# Design review: a nanobody against a Bacilli SCP2 sterol-binding domain-containing protein

The starting design is a nanobody (VHH) that sits across a helical surface and a neighboring strand of an SCP2 sterol-binding domain-containing protein from Bacilli. All structures and binding outcomes here come from prediction, not measurement.

Target sequence: MSAQEVLQKIVEKVNREPGEVQGMNVIYQFELSNQETHQVRLHHDQAAYTEGSPEKADCTLICSQENFIKLVEGKLNPTTAMMTGKLKIKGNLSLAVKLQSILKAYQ

Starting nanobody: QLQLVESGGGLVQAGGSLRLSCTASGSADIMGWFRQGPGKEREFVAVIDGRLGRIYYVDSVKGRFTISRDNAKNTLYLQMNSLKSEDTAVYYCAALATPDWITDTYWGKGTRVTVSS

Structure prediction before any mutation:
Amino acid sequence: MSAQEVLQKIVEKVNREPGEVQGMNVIYQFELSNQETHQVRLHHDQAAYTEGSPEKADCTLICSQENFIKLVEGKLNPTTAMMTGKLKIKGNLSLAVKLQSILKAYQ
Amino acid sequence: QLQLVESGGGLVQAGGSLRLSCTASGSADIMGWFRQGPGKEREFVAVIDGRLGRIYYVDSVKGRFTISRDNAKNTLYLQMNSLKSEDTAVYYCAALATPDWITDTYWGKGTRVTVSS
């Protein structure tokens, strides 16, 4: 499954049951291997996927596609990934921590 | 640049205890311990996320090791109890900070722990 397909499925699940993202107004950006860039906007208890980087992101996650999939599958701990450089965060680090909780809830 | 200095390593008999310390030259968002045993890759041991107060351990040390932090002294600790020969390693302090706009990880030079049977 591609990173785009994974993100779109998460967006669908969030929109079906938005409880974990209530009150959030955040743009997450994912800069993956092969120069892929994806954005997920959380706004008014809804999520939207967009290819590329059309808006300024509040938090950008930089990692390989392989490590991104492992993070979503719960096979790579985000904190240890950050410590080892497998995941780099640009922007608000607290939002990256919140994203871990979101991904866990919608797996 | 953040500097990390470990201390407290040494030779100890199986079943014994050691406390490792790591003093940082400034504050860091996340701090932790890694170790590298003979002929092995560096592996995660424990981490403390100062922003959320969350602590994680590798399964093999749960219940035996305790990570803690003294923010006033910028010092990270690892209390190691019930030591086993498999705990023999160089223990590295690590810290994650966000200089300017991107996360980066800083490493100490390590402190050696040898557990004899």

Numbering is sequential along each chain and follows no antibody scheme. Binder residues I30, F34, F44, V47 and L96 cover a helical patch formed by the target's T79, T80, M82, M83 and T84, where binder T105 hydrogen-bonds to the backbone. The binder loop from W101 to D104 runs along target K88 to G91, while binder D29, R51 and L52 meet target L93, S94 and V97, respectively.

Each variant is built from and compared with the current lead, initially this design.

## 1. A95V and T103F

Binder A95 only grazes target M83. Binder T103 hydrogen-bonds with target K88 and I89 and rests against I89. Together, the substitutions are computed to be strongly unfavorable, and neither is kept. No reliable pose emerges. A phenyl ring may be too bulky beside the strand, but its effect cannot be separated from that of A95V.

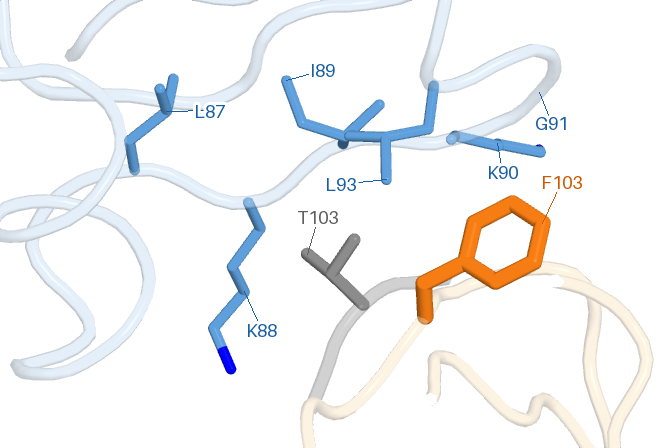
T103F beside target L87 to G91 and L93, with the old side chain in gray, the new one in orange and target residues in blue. Each close-up shows one of several predicted models, with close polar atoms joined by dashes; the text goes by what most predictions agree on, which may be fewer bonds.

## 2. T98M

Binder T98 makes only glancing contact with target L93. The predicted effect of methionine is positive, and this variant becomes the current lead. M98 packs against L93, probably because its longer, flexible, nonpolar side chain covers a hydrophobic surface that threonine hardly reaches.

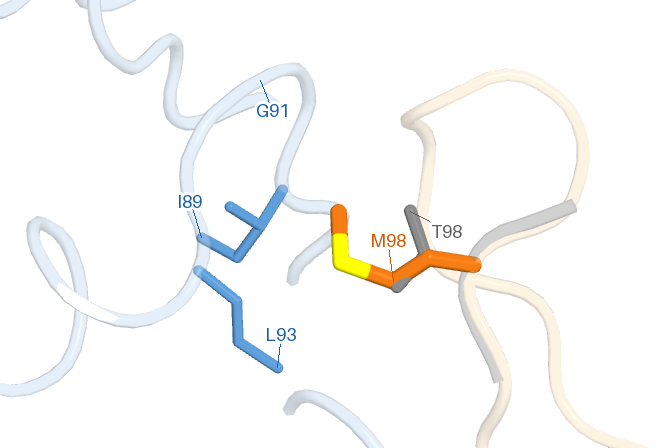
T98M with target I89, G91 and L93.

## 3. V47Q

Binder V47 lies against target T79. With glutamine here, computed binding is essentially unchanged, so valine stays. Q47 still meets T79, and binder D29 settles against target L93. The site seems to accommodate a longer polar side chain without rewarding it.

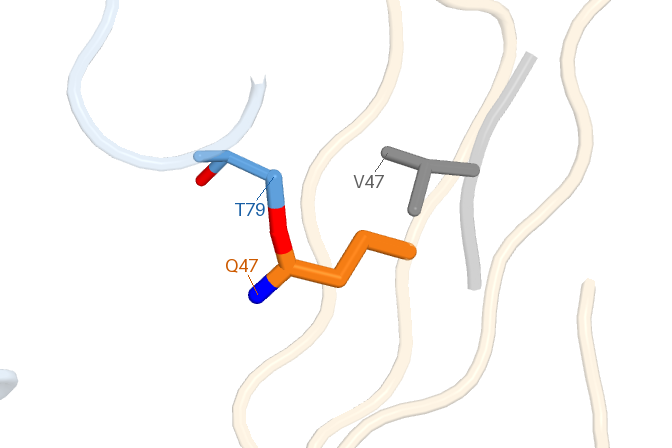
V47Q next to target T79.

## 4. D29F and W101G

In the current lead, binder D29 only brushes target L93, and binder W101 shares a backbone-to-backbone hydrogen bond with target G91. The pair is expected to enhance affinity greatly, and both substitutions are carried forward.

F29 packs against L93, while G101 retains the bond to G91, which needs no side chain. Phenylalanine plausibly suits the leucine better than a charged aspartate does, and glycine may let the loop bend more easily. Neither substitution is tested alone, so the gain belongs to the pair.

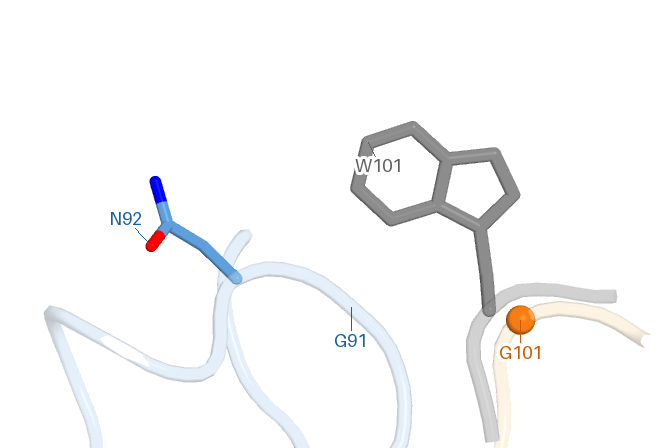
W101G with target G91 and N92.

## 5. R51L

Binder R51, hydrogen-bonded to target S94 in the starting design, has no persistent target contact in the current lead. Computed binding goes up with leucine, which is adopted. L51 rests on target L93 and V97, suggesting that a compact hydrophobic group fits this patch. Nearby, binder D49 gains packing and a hydrogen bond with target T79, and binder L52 reaches target Q100.

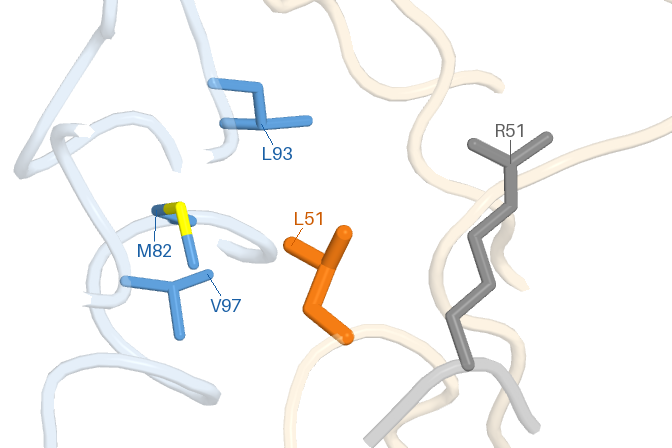
R51L with target M82, L93 and V97, the old binder overlaid on the new pose.

## 6. D104W

Binder D104 forms a salt bridge with target K88. The predicted effect of tryptophan is neutral, and the current lead stands. W104 scarcely reaches K88, and the backbone hydrogen bond between binder T103 and that lysine also disappears. The salt bridge therefore seems to add little, perhaps because water competes for both charges.

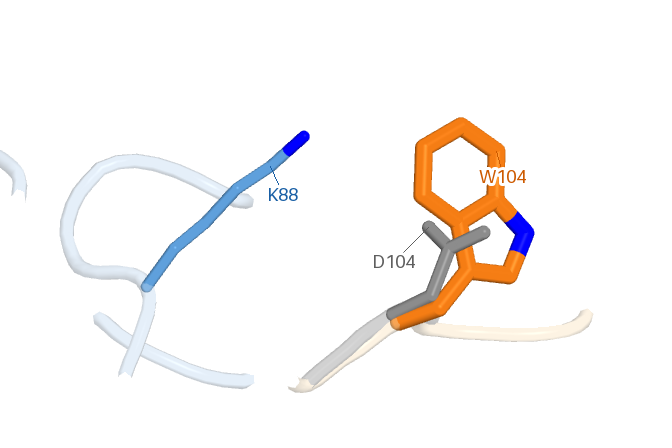
D104W beside target K88.

## 7. T103M

Binder T103 hydrogen-bonds along the target strand at K88 and I89. Methionine is expected to reduce affinity sharply and is set aside. M103 touches target I89 and L93, but the strand hydrogen bonds vanish. Binder G101 also loses its bond to target G91, and binder M98 leaves target K90 and G91. Nonpolar packing apparently cannot make up for disturbing the loop's alignment with the strand.

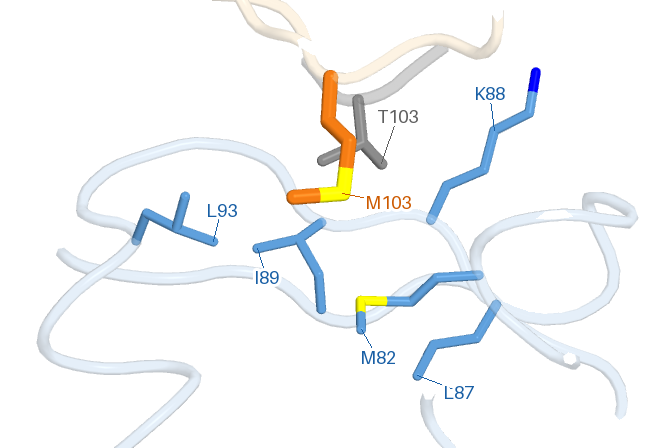
T103M among target M82, L87, K88, I89 and L93.

## 8. L51F

Binder L51 sits on target L93 and V97. Phenylalanine is computed to be unfavorable, so leucine remains. F51 keeps both partners and adds target S94, yet binder D49 and L52 lose their contacts with target T79 and Q100. The larger, rigid ring may fit only at its neighbors' expense.

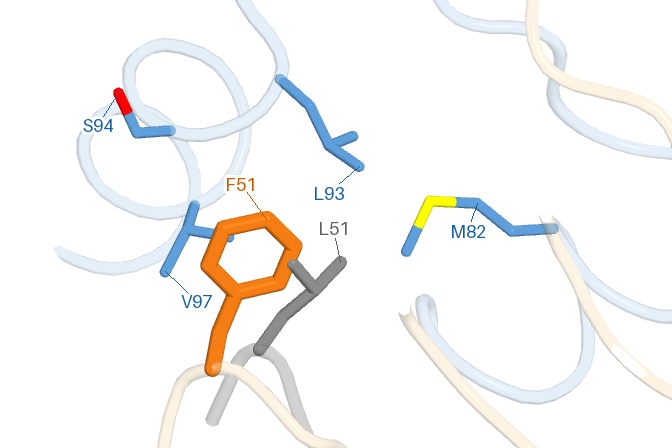
L51F with target M82, L93, S94 and V97.

## 9. T105W

Binder T105 hydrogen-bonds to the backbone of target M82 and M83 and leans on M83. Computed binding goes down steeply with tryptophan, and the current lead is retained.

W105 preserves those interactions and adds packing with M82, but its surroundings rearrange. Binder F44 and V47 gain contact with target M83, while binder I30, F34 and F44 lose target M83, T84 and T80, respectively. The indole probably crowds an already well-filled patch.

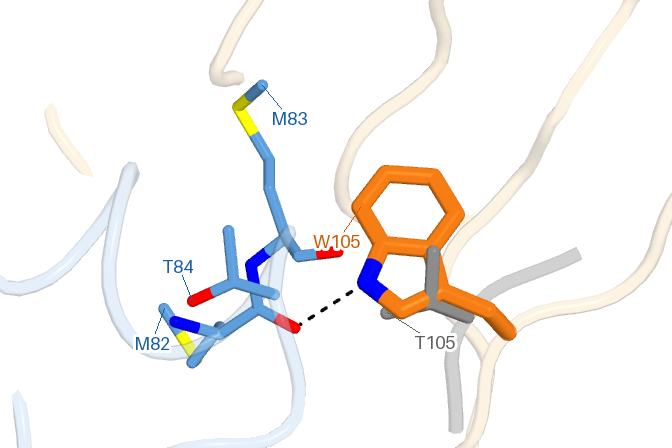
T105W beside target M82, M83 and T84.

## 10. G101A and T105V

Binder G101 bonds to the backbone of target G91, and binder T105 to that of target M82 and M83. The combined predicted effect is strongly negative, and both substitutions are dropped.

These hydrogen bonds disappear: A101 only skims target I89 to G91, and V105 simply packs against M83. Contacts shift elsewhere too, with binder D49 leaving target T79 and binder R54 bonding to target Q100. Valine lacks threonine's hydroxyl and alanine restricts the backbone more than glycine, so either could be responsible.

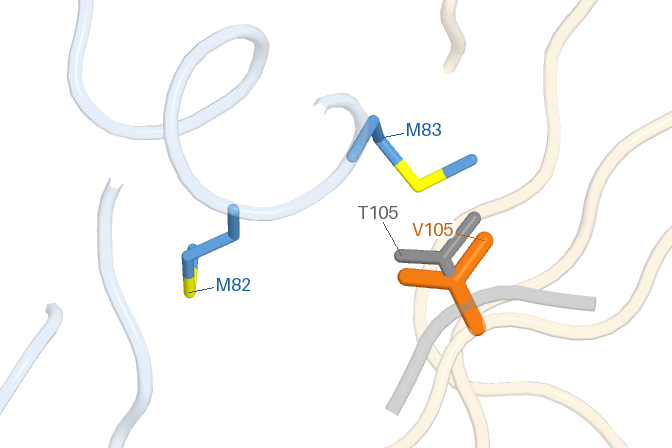
T105V with target M82 and M83.

## 11. T103S

Binder T103 both packs against target I89 and hydrogen-bonds with the strand. Serine, which has the hydroxyl but no methyl group, is computed to be highly unfavorable and is not kept.

S103 makes the same local contacts, so these do not explain the loss. Farther away, binder D49 and L52 part from target T79 and Q100. One possibility is that threonine's branched shape steadies an extended backbone and so helps position the whole binder.

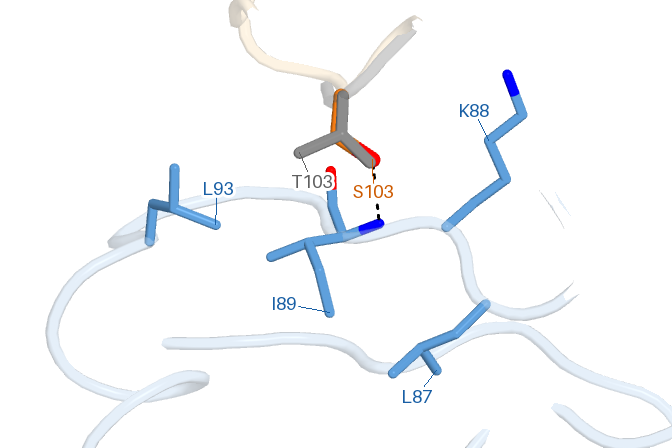
T103S with target L87, K88, I89 and L93.

## 12. D49Y and L51Y

Binder D49 touches and hydrogen-bonds to target T79, while binder L51 covers target L93 and V97. The two tyrosines are expected to reduce affinity substantially, leaving the current lead in place. Y49 maintains the T79 interactions, but Y51 finds no stable partner, and binder I30 and L52 lose target T79 and Q100. A poor aromatic fit at position 51 would agree with L51F, although D49Y may also contribute.

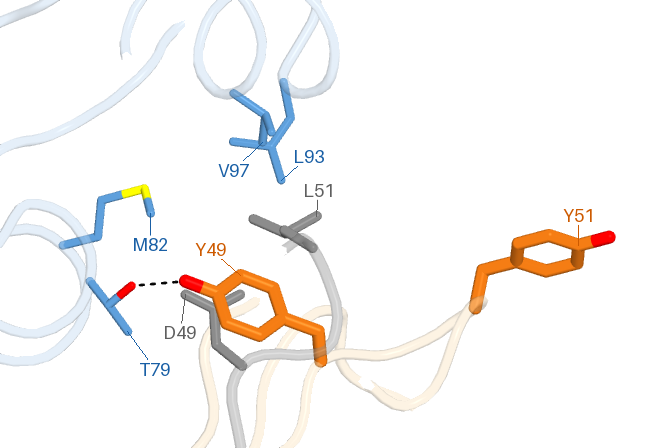
D49Y and L51Y with target T79, M82, L93 and V97.

## 13. F29W and T103Y

Binder F29 rests against target L93, and binder T103 pairs with the strand at target K88 and I89. Computed binding goes down markedly, and the variant is discarded. Its pose is too uncertain for contacts to be read. As with the earlier variant containing T103F, a ring at position 103 is a plausible cause, but neither case isolates it.

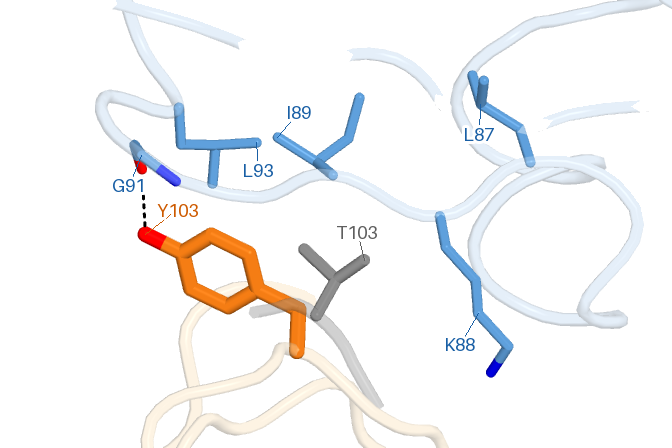
T103Y near target L87, K88, I89, G91 and L93.

## 14. G32I and L96V

Binder G32 lies just within reach of target M83, and binder L96 packs against target M82. This pair has a large negative predicted effect and is not carried forward. The pose shifts: I32 meets target T79, V96 has no lasting contact, and binder F34, F44 and V47 lose target T84, T80 and T79. Added bulk at position 32 may displace the helix, shortening position 96 may remove support, or both.

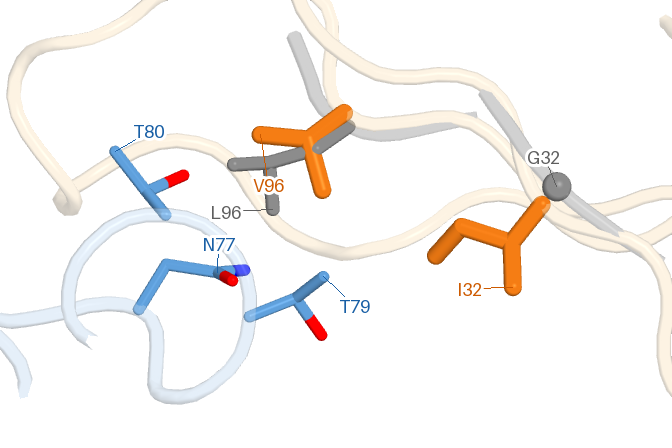
L96V and G32I with target N77, T79 and T80, the old binder overlaid on the new pose.

## 15. I102T

Binder I102 lies against target K88 and K90. Threonine leaves computed binding about level, and isoleucine stays. T102 keeps only the K90 contact, which suggests that packing against K88 from this position matters little.

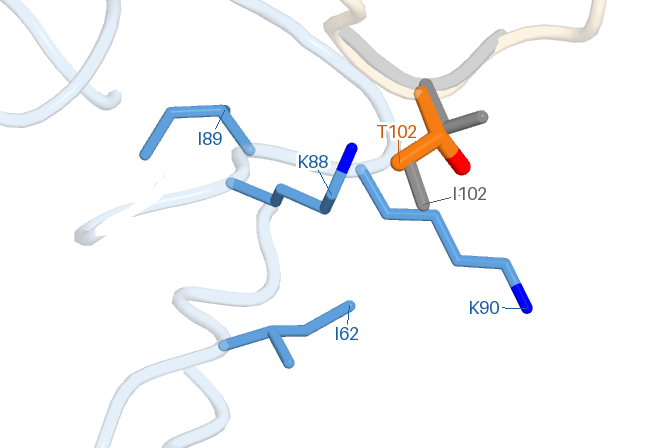
I102T with target I62, K88, I89 and K90.

## 16. M98G

In the current lead, binder M98 spans target I89, K90, G91 and L93. Removing its side chain is computed to be very unfavorable, so methionine is retained. G98 has no consistent contact with the target, and binder L52 loses target Q100. Together with T98M, this suggests that filling the space between the strand and L93 is important.

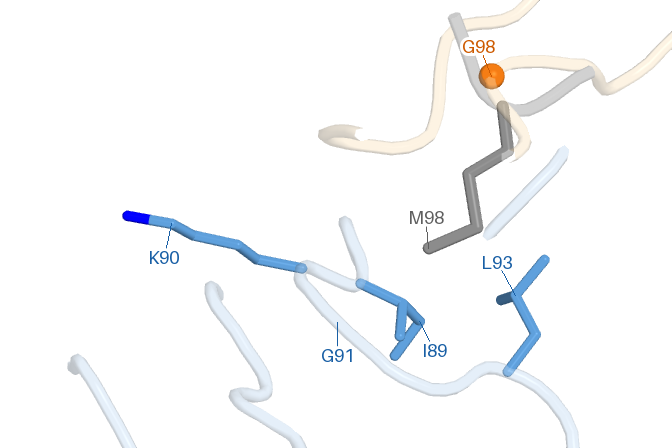
M98G beside target I89, K90, G91 and L93.

## 17. A94F and I102E

Binder A94 has marginal contact with target M83, and binder I102 touches target K88 and K90. These substitutions are expected to reduce affinity greatly, and neither is adopted.

F94 packs against M83, and E102 keeps both lysine contacts while adding a salt bridge to K88. However, binder F34 and F44 lose target T84 and T80, and binder T103 loses its backbone bond to K88. Crowding by F94 would resemble the T105W result, though glutamate may share responsibility.

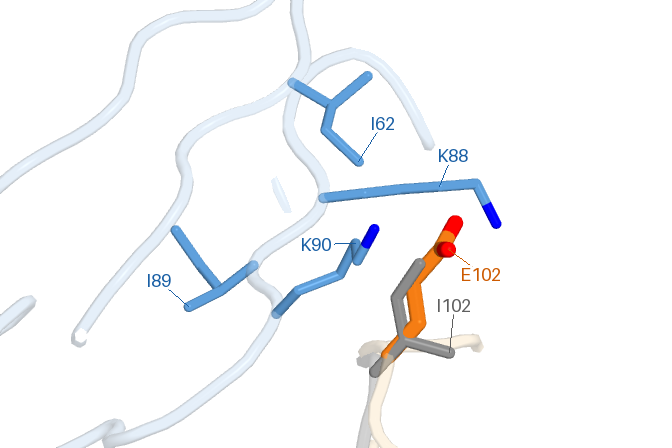
I102E with target I62, K88, I89 and K90.

## 18. I102L

Leucine moves the branch point of binder I102, which contacts target K88 and K90. Predicted affinity hardly changes, and the current lead stays. Like threonine, L102 touches only K90, supporting the view that this position tolerates different shapes.

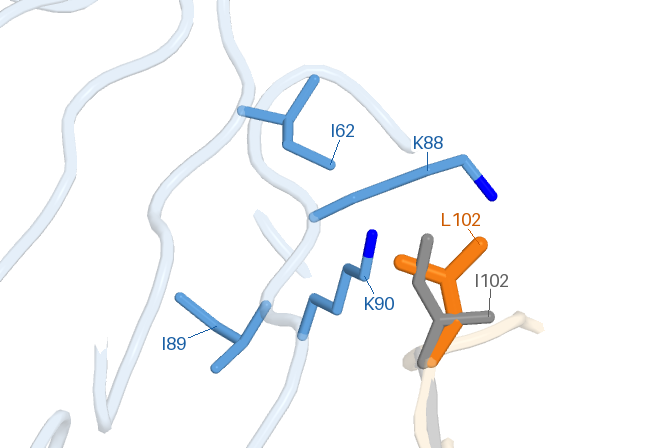
I102L near target I62, K88, I89 and K90.

## 19. V47T

Binder V47 packs against target T79, and threonine exchanges one of its methyl groups for a hydroxyl. The predicted effect is negative, so valine is kept. T47 still meets T79, but binder D49 loses that residue and binder L52 loses target Q100. Since glutamine is tolerated here, polarity alone is an unlikely explanation. A hydroxyl close to the backbone may instead disturb the arrangement around D49.

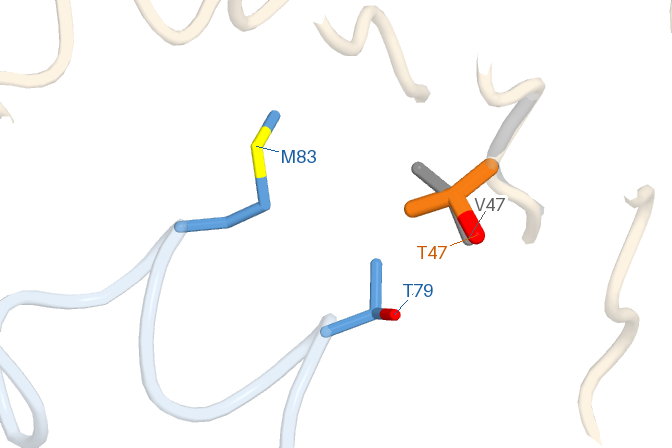
V47T with target T79 and M83, the old binder overlaid on the new pose.

## The final design and what the target favors

The highest-ranked design is variant 5, which carries D29F, R51L, T98M and W101G. Its modelled interface is confident, and its predicted binding is far better than that of the starting design.

Final nanobody: QLQLVESGGGLVQAGGSLRLSCTASGSAFIMGWFRQGPGKEREFVAVIDGLLGRIYYVDSVKGRFTISRDNAKNTLYLQMNSLKSEDTAVYYCAALAMPDGITDTYWGKGTRVTVSS

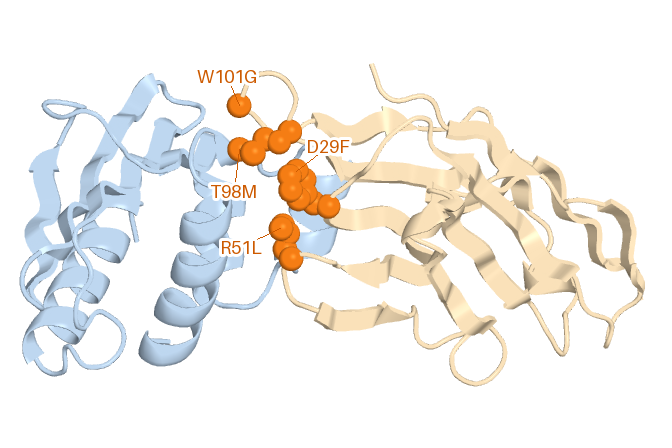
The whole final complex, with the target in pale blue, the binder in pale orange and side chains that differ from the start as orange spheres.

The predictions favor hydrophobic cover around target L93. Binder position 98 does best with a long, flexible methionine that also reaches the strand, and position 51 with leucine rather than arginine or an aromatic ring. Binder F29 joins this patch, although its benefit is seen only together with G101.

They also favor threonine where the binder hydrogen-bonds to the target backbone: T103 along target K88 and I89, and T105 at target M82 and M83. Even serine is a poor replacement at 103, as is tryptophan at 105. Around the helix bearing target T79 and M83, they support preserving binder I30, F34, F44, V47, D49 and L96, and, on the evidence of paired substitutions only, keeping positions 32 and 94 small.

Binder positions 102 and 104 appear more tolerant, and a salt bridge to target K88 seems optional. The changes to avoid, by these predictions, are those that strip the hydrophobic cover from target L93, break the hydrogen bonding with target I89 and G91, or add bulk that gains a local contact while displacing its neighbors.